The starting design is a 71-residue minibinder that rests mainly on its second helix against the bacterial peptide methionine sulfoxide reductase MsrA.

Target sequence: MKKILLTLILTFTLFGDSKPMQENNTKKAYFAGGCFWGVEYHFEKLPGVIEANSGYMGGNTPNPTYQTISTGTTGHVEAVEVIYNPKKISFEELAKLFFEIHDPTQANGQGPDIGSQYLSYIFYNNENEKNISQNLIDILESKNYKVATKLSPITTFYIAEEYHQNYYKVKRQKPYCHVYKKRF

Starting design: MKIVEEVKNKSANELLKELKEYLEKGYEEITFILAKPEVYGESLQHKAEALFIGKIDAEVKGDKVIFRVKR

This is the structural model for those sequences.
């Protein structure tokens, strides 16, 4: 009885990977809707979202920084990586929230933030995400929204500097744009 | 050394580039007077603070955004 239990405990501790199963039940979604502080704010609080990360994607330059993308010349947009449990929340629910926390009709930025780094995008991992996103766009257009959001295949996501992560939570402030508006 | 600029037809990106240039020239206080200060002032304030973490303080006062070198 006693030595078998001890051997099993020792074996488990030697490999150091005691909880791999939690990562196998997660998916990632990628949204850009203006300043990533405000987009992250809404997703990081959402039940079923494990983590939301602010970063850069969609451009042509390697190793973007906040400084380089602020020139408006890199092609990168401010984006949020949403790590979520698909058993608790769906990609469609995330995409609906995305369209309801920013103005998807603004083509030159988001609110006061004008520049290519603030453009509206959904970066899809697969055909299912693309089709869901397009269906939501079609619904919004049937309601007379002229949707400016672009759909793009996934590209490299570059996590932003630590200062940008959880910005509004850390500062105990609220976004100056990215106010929720029911659109569906 | 201080500078006041009345802003006309410049984007936030252009103003942030100018702010960087003023700081490099040794200005210790930079004021931009904005035509539409309400939301645009706060956006500029926050973006400048993010670009120059720990190096400047920023304040919005009416139609002005004021940047001061820390210390």
């Amino acid at each position: 009885m006693k030595k078998i239990l001890l051997t099993l405990i020792l074996t488990f501790t030697l490999f150091g990977d005691s909880k791999p199963m939690q990562e196998n039940n997660t998916k990632k979604a990628y949204f850009a809707g203006g300043c990533f502080w405000g987009v992250e704010y809404h997703f990081e609080k959402l039940p079923g979202v494990i983590e939301a990360n602010s970063g850069y994607m969609g451009g042509n330059t390697p190793n973007p920084t906040y400084q380089t993308i602020s020139t408006g010349t890199t092609g990168h947009v401010e984006a949020v990586e949403v790590i979520y449990n698909p058993k608790k929340i769906s990609f469609e629910e995330l995409a609906k929230l995305f369209f309801e926390i920013h103005d998807p009709t603004q083509a030159n930025g988001q609110g006061p933030d004008i520049g290519s780094q603030y453009l509206s995008y959904i970066f899809y991992n697969n055909e299912n995400e693309k089709n869901i996103s397009q269906n939501l766009i079609d619904i919004l257009e049937s309601k007379n929204y002229k949707v400016a959001t672009k759909l793009s295949p996934i590209t490299t996501f570059y996590i932003a500097e630590e200062y940008h992560q959880n910005y509004y939570k850390v500062k105990r402030q609220k976004p100056y744009c990215h106010v929720y508006k029911k659109r569906f | 050394m201080k500078i006041v600029e009345e802003v006309k037809n410049k984007s936030a990106n252009e103003l942030l580039k100018e702010l960087k240039e003023y700081l490099e020239k040794g200005y210790e206080e930079i004021t931009f007077i904005l035509a539409k200060p309400e939301v645009y002032g706060e956006s500029l304030q926050h973006k400048a603070e993010a670009l120059f973490i720990g190096k400047i303080d920023a304040e919005v006062k009416g139609d002005k955004v004021i940047f001061r070198v820390k210390r």

At one end of that helix, V39, Y40, E42 and S43 lie against the target's P112 or Y176. In the middle, H46 meets the target's W37, and K47 forms a salt bridge with its D113. Farther along, A50, L51 and the loop residue I53 cover a patch formed by the target's W37, Y66, Q67 and Y163. From the first helix, N13 hydrogen-bonds to the target's Q117.

All structures and binding outcomes here are computed, and none has been checked by experiment.

## Candidate 1: positions 47 and 51

With K to M at position 47 and L to F at position 51, predicted binding is indistinguishable from the start. M47 gives up the lysine's salt bridge to the target's D113 and hydrogen bond to Y176, and only grazes the surface. F51 keeps the leucine's contacts and adds the target's S70, while binder V39 slips off P112. Gains and losses may cancel, and neither edit is kept.

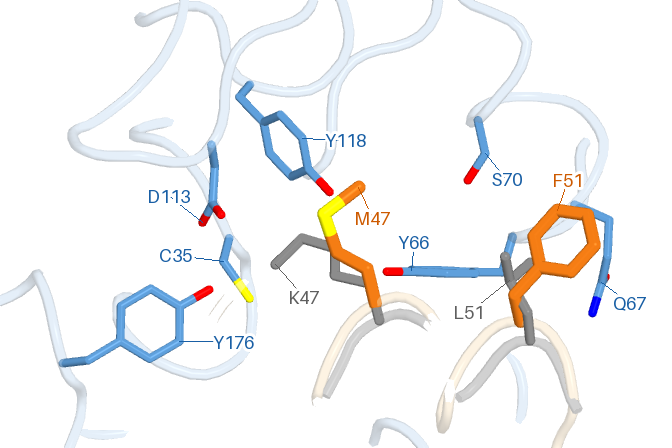
K to M at position 47 and L to F at position 51, with old side chains in gray, new ones in orange and target residues, including Y66, S70 and D113, in blue. These views use one predicted model apiece and draw its polar contacts as dashes; only those that persist from model to model count as bonds in the text.

## Candidate 2: positions 42 and 51

Together, E to A at position 42 and L to E at position 51 are predicted to disfavor binding. The model finds no reliable pose. Alanine may forfeit packing on the target's Y176, and glutamate puts a charge where leucine covers Y66 and Q67, so either could be responsible.

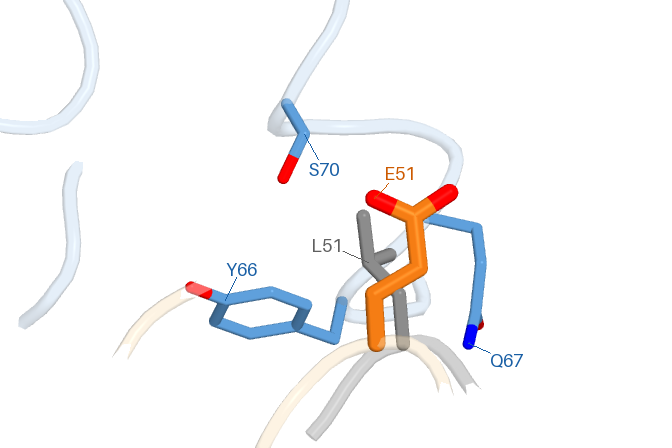
L to E at position 51, beside the target's Y66, Q67 and S70.

## Candidate 3: position 42

The computed verdict on E to R at position 42 is that binding holds steady. Arginine lies against the target's Y176, as glutamate does, and adds a hydrogen bond to the backbone of K174. The position seems to accept a long side chain of either charge. The start remains the current lead.

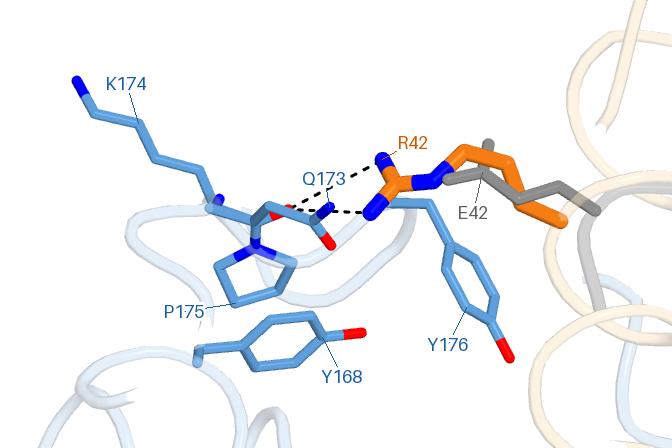
E to R at position 42, near the target's K174 and Y176.

## Candidate 4: position 39

Introducing V to W at position 39 is expected to leave binding intact. Valine touches only the target's P112, whereas the large indole also reaches G111, Y176 and C177. The wider contact brings no clear gain, and the edit is set aside.

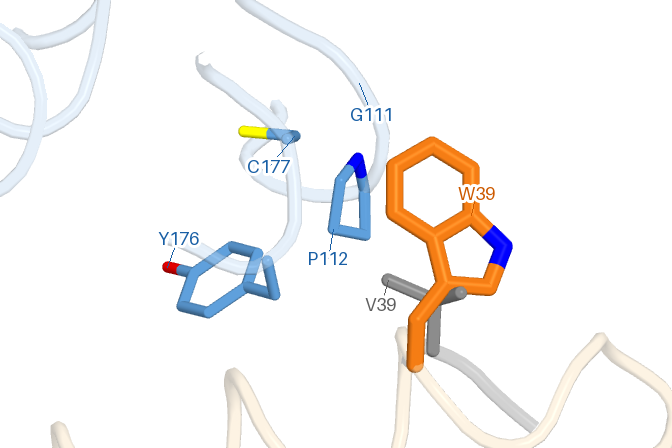
V to W at position 39, with the target's G111, P112, Y176 and C177.

## Candidate 5: positions 13 and 50

Here N to S at position 13 and A to Y at position 50 lower predicted binding. No trustworthy pose emerges. Serine may be too short for the hydrogen bond to the target's Q117, and tyrosine may not fit where alanine nestles against W37, Y66 and Y163.

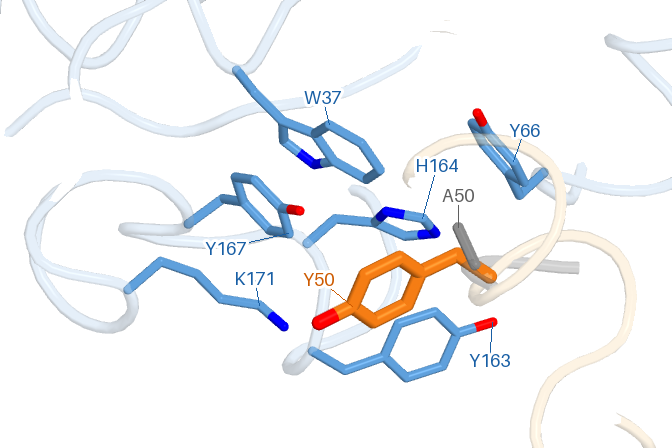
A to Y at position 50, among the target's W37, Y66 and Y163.

## Candidate 6: positions 13 and 51

Built into the current lead, N to D at position 13 and L to V at position 51 loosen modelled binding. The placement of the binder becomes uncertain. Aspartate lacks the amide that can donate a hydrogen bond to the target's Q117, and valine has less reach toward Y66 and Q67, but their effects cannot be separated.

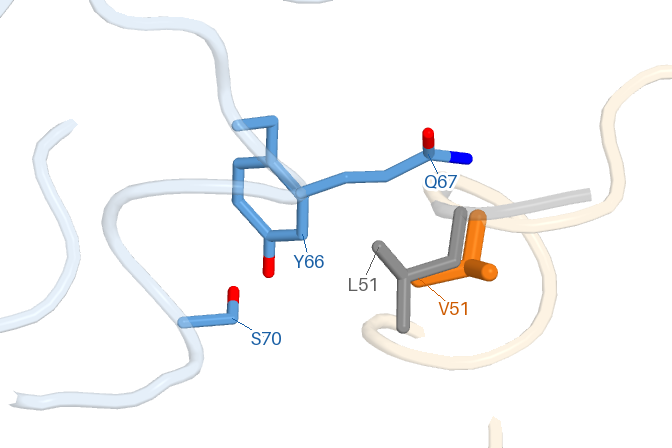
L to V at position 51, next to the target's Y66, Q67 and S70.

## Candidate 7: position 50

The candidate with A to K at position 50 is predicted to bind less well than the current lead. This edit alone is enough to leave the binder without a dependable pose. The space between the target's W37, Y66 and Y163 probably suits a methyl group and little more, which would also fit the result with tyrosine.

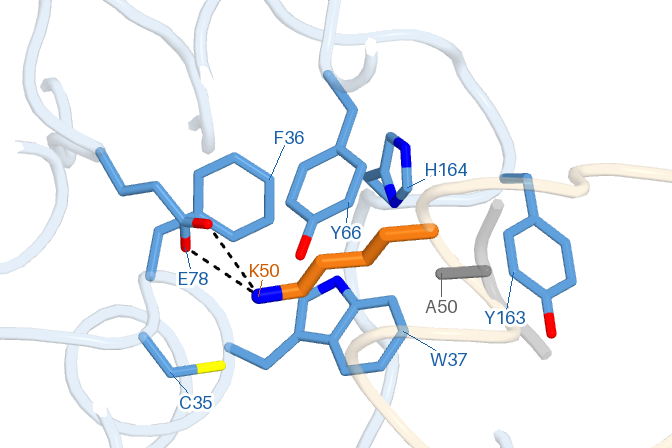
A to K at position 50, with the target's W37, Y66, Y163 and H164.

## Candidate 8: position 39

Applied to the current lead, V to M at position 39 is neutral for predicted binding. Methionine keeps the target's P112 and extends to Y176 and C177. As with tryptophan, extra nonpolar contact here seems to count for little, so valine stays.

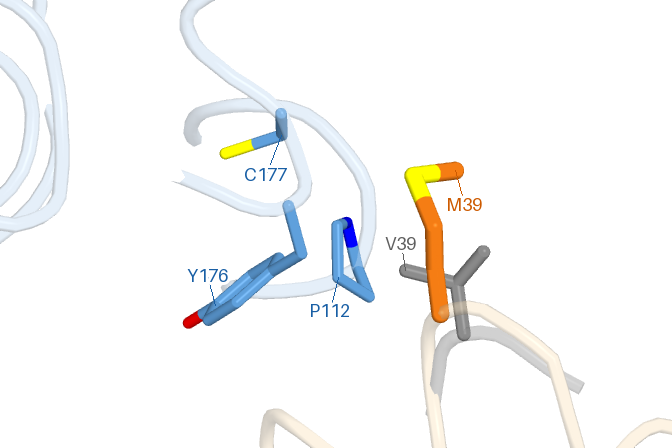
V to M at position 39, near the target's P112, Y176 and C177.

## Candidate 9: position 46

For H to Q at position 46, the computed verdict is greatly improved binding. Histidine rests only on the target's W37. Glutamine keeps that contact, lies against Y167, Y168 and Y176, and hydrogen-bonds to Y168. Its flexible chain and amide tip probably suit this cluster of rings and hydroxyls better than a rigid imidazole does. This becomes the current lead.

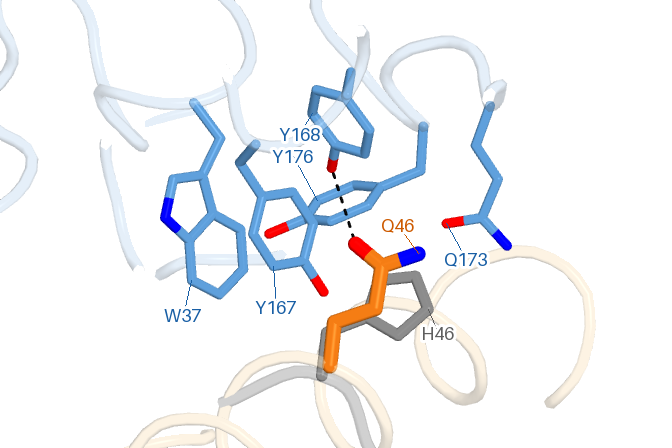
H to Q at position 46, among the target's W37, Y167, Y168 and Y176.

## Candidate 10: positions 42 and 47

Introducing E to R at position 42 with K to H at position 47 is expected to raise binding. R42 again bonds to the backbone of the target's K174. H47 trades the lysine's salt bridge for hydrogen bonds to the target's D113 and Y66, keeps the bond to Y176, and adds C35 and D113 to its packing against W37 and Y118. Binder Q46 also gains a hydrogen bond to the target's Q173.

The arginine alone is neutral in the starting design, which hints that histidine matters more, though histidine is not tested separately. Both edits carry forward.

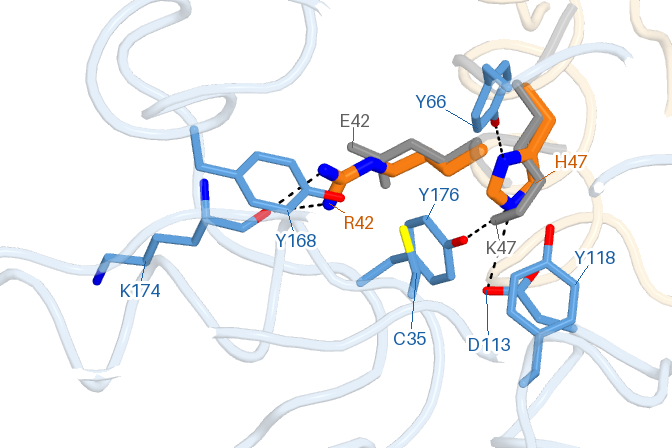
K to H at position 47 and E to R at position 42, with the target's C35, Y66, D113, K174 and Y176.

## Candidate 11: positions 47 and 50

Here H to Q at position 47 and A to L at position 50 sharply lower predicted binding. The model cannot settle on a pose. Glutamine may not reproduce the ring's hydrogen bonds to the target's Y66, D113 and Y176. Leucine may crowd W37, Y66 and Y163, as suspected for the other large residues at position 50.

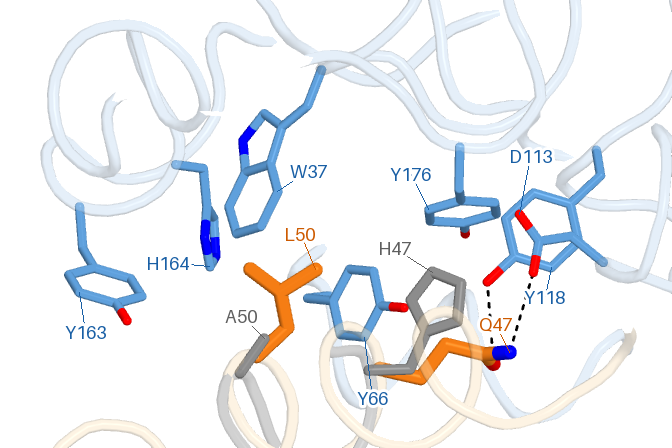
H to Q at position 47 and A to L at position 50, with the target's W37, Y66, D113 and Y163.

## Candidate 12: position 43

Placed in the current lead, S to H at position 43 greatly loosens modelled binding. Histidine keeps the serine's contacts and adds a hydrogen bond to the target's Y176, and binder R42 gains one to Q173. However, binder H47 loses its own bond to Y176 and its packing on D113. The bulkier residue probably disturbs a more valuable neighbor.

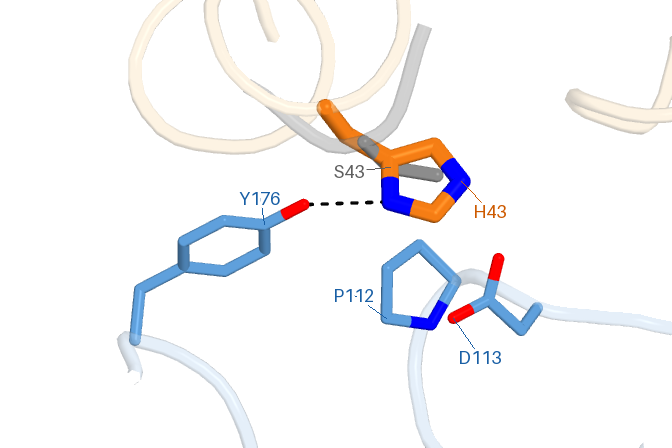
S to H at position 43, beside the target's P112, D113 and Y176.

## Candidate 13: positions 43 and 51

Set against the current lead, S to E at position 43 with L to I at position 51 gives far inferior predicted binding. E43 replaces a hydrogen bond to the target's D113 with a nearby negative charge, which is likely repulsive. I51 stays on the target's Y66 and makes a backbone hydrogen bond to Q67, but no longer packs against it. Binder H47 also comes off the target's W37. Either edit may contribute.

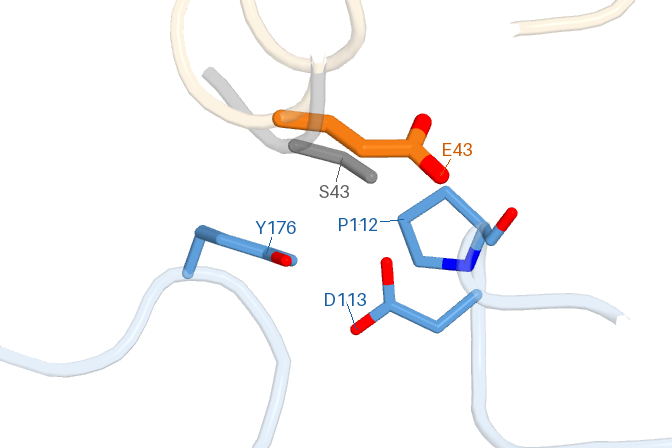
S to E at position 43, with the target's P112, D113 and Y176.

## Candidate 14: positions 49 and 51

The pair E to D at position 49 and L to I at position 51 disfavors binding in the model. E49 only brushes the target's Y163 and Y167, and the shorter aspartate brushes just Y163. I51 again loses packing on the target's Q67. Both new residues also favor helices less than those they replace, a possible further cost.

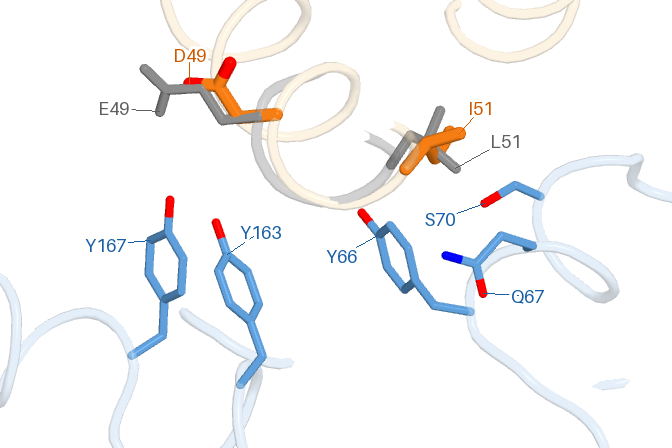
L to I at position 51 and E to D at position 49, near the target's Y66, Q67, Y163 and Y167.

## Candidate 15: position 12

With A to P at position 12, the computed verdict is improved binding. Alanine has no consistent target contact, and proline only skims the target's P112, so contacts do not explain the gain. Proline might steady the beginning of the first helix. The edit is kept.

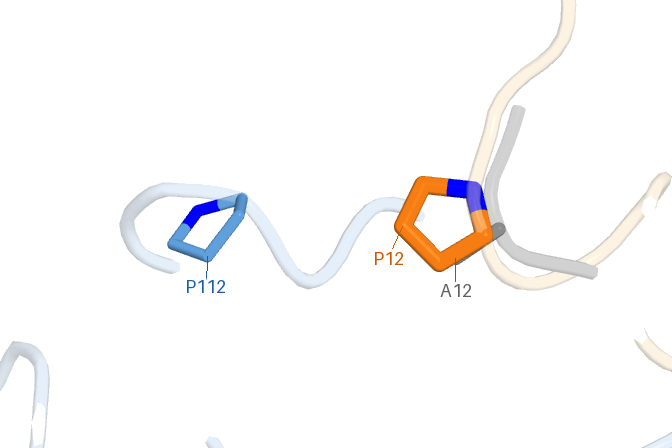
A to P at position 12, near the target's P112.

## The resulting design

Candidate 15 is the best overall, carrying P12, R42, Q46 and H47. It has a confidently modelled interface and is predicted to bind far better than the start. Its N13 now hydrogen-bonds to the backbone of the target's I114.

Final design: MKIVEEVKNKSPNELLKELKEYLEKGYEEITFILAKPEVYGRSLQQHAEALFIGKIDAEVKGDKVIFRVKR

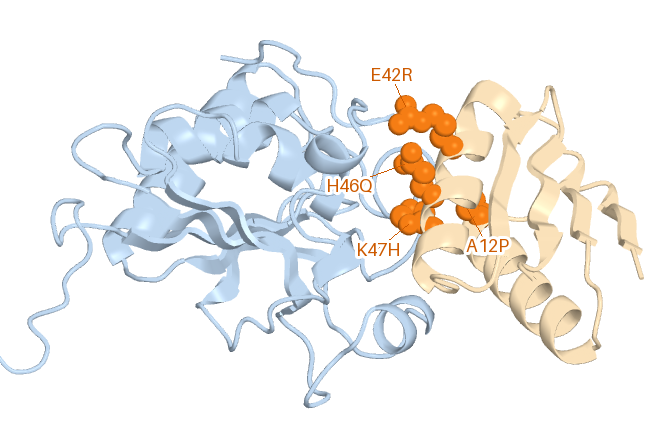
The whole final complex, with the target in pale blue, the binder in pale orange and side chains that differ from the start as orange spheres.

## What MsrA wants from a binder

The predictions favor a helix whose central polar side chains both pack and hydrogen-bond among the target's aromatic rings. Glutamine at binder position 46, reaching the target's Y168 and Q173, has the clearest support. Histidine at 47, linking the target's Y66, D113 and Y176, is favored together with arginine at 42.

The flanking residues are best kept small: serine at 43 to bond with the target's D113, and alanine at 50 against its W37, Y66 and Y163. Leucine at 51 and asparagine at 13 are reasonable to retain, although they are only ever changed alongside other edits. Proline is favored at 12, while extra bulk at 39 brings no predicted benefit. The models argue against larger side chains at 43 or 50 and, more tentatively, against a negative charge beside the target's D113 or a beta-branched residue at 51.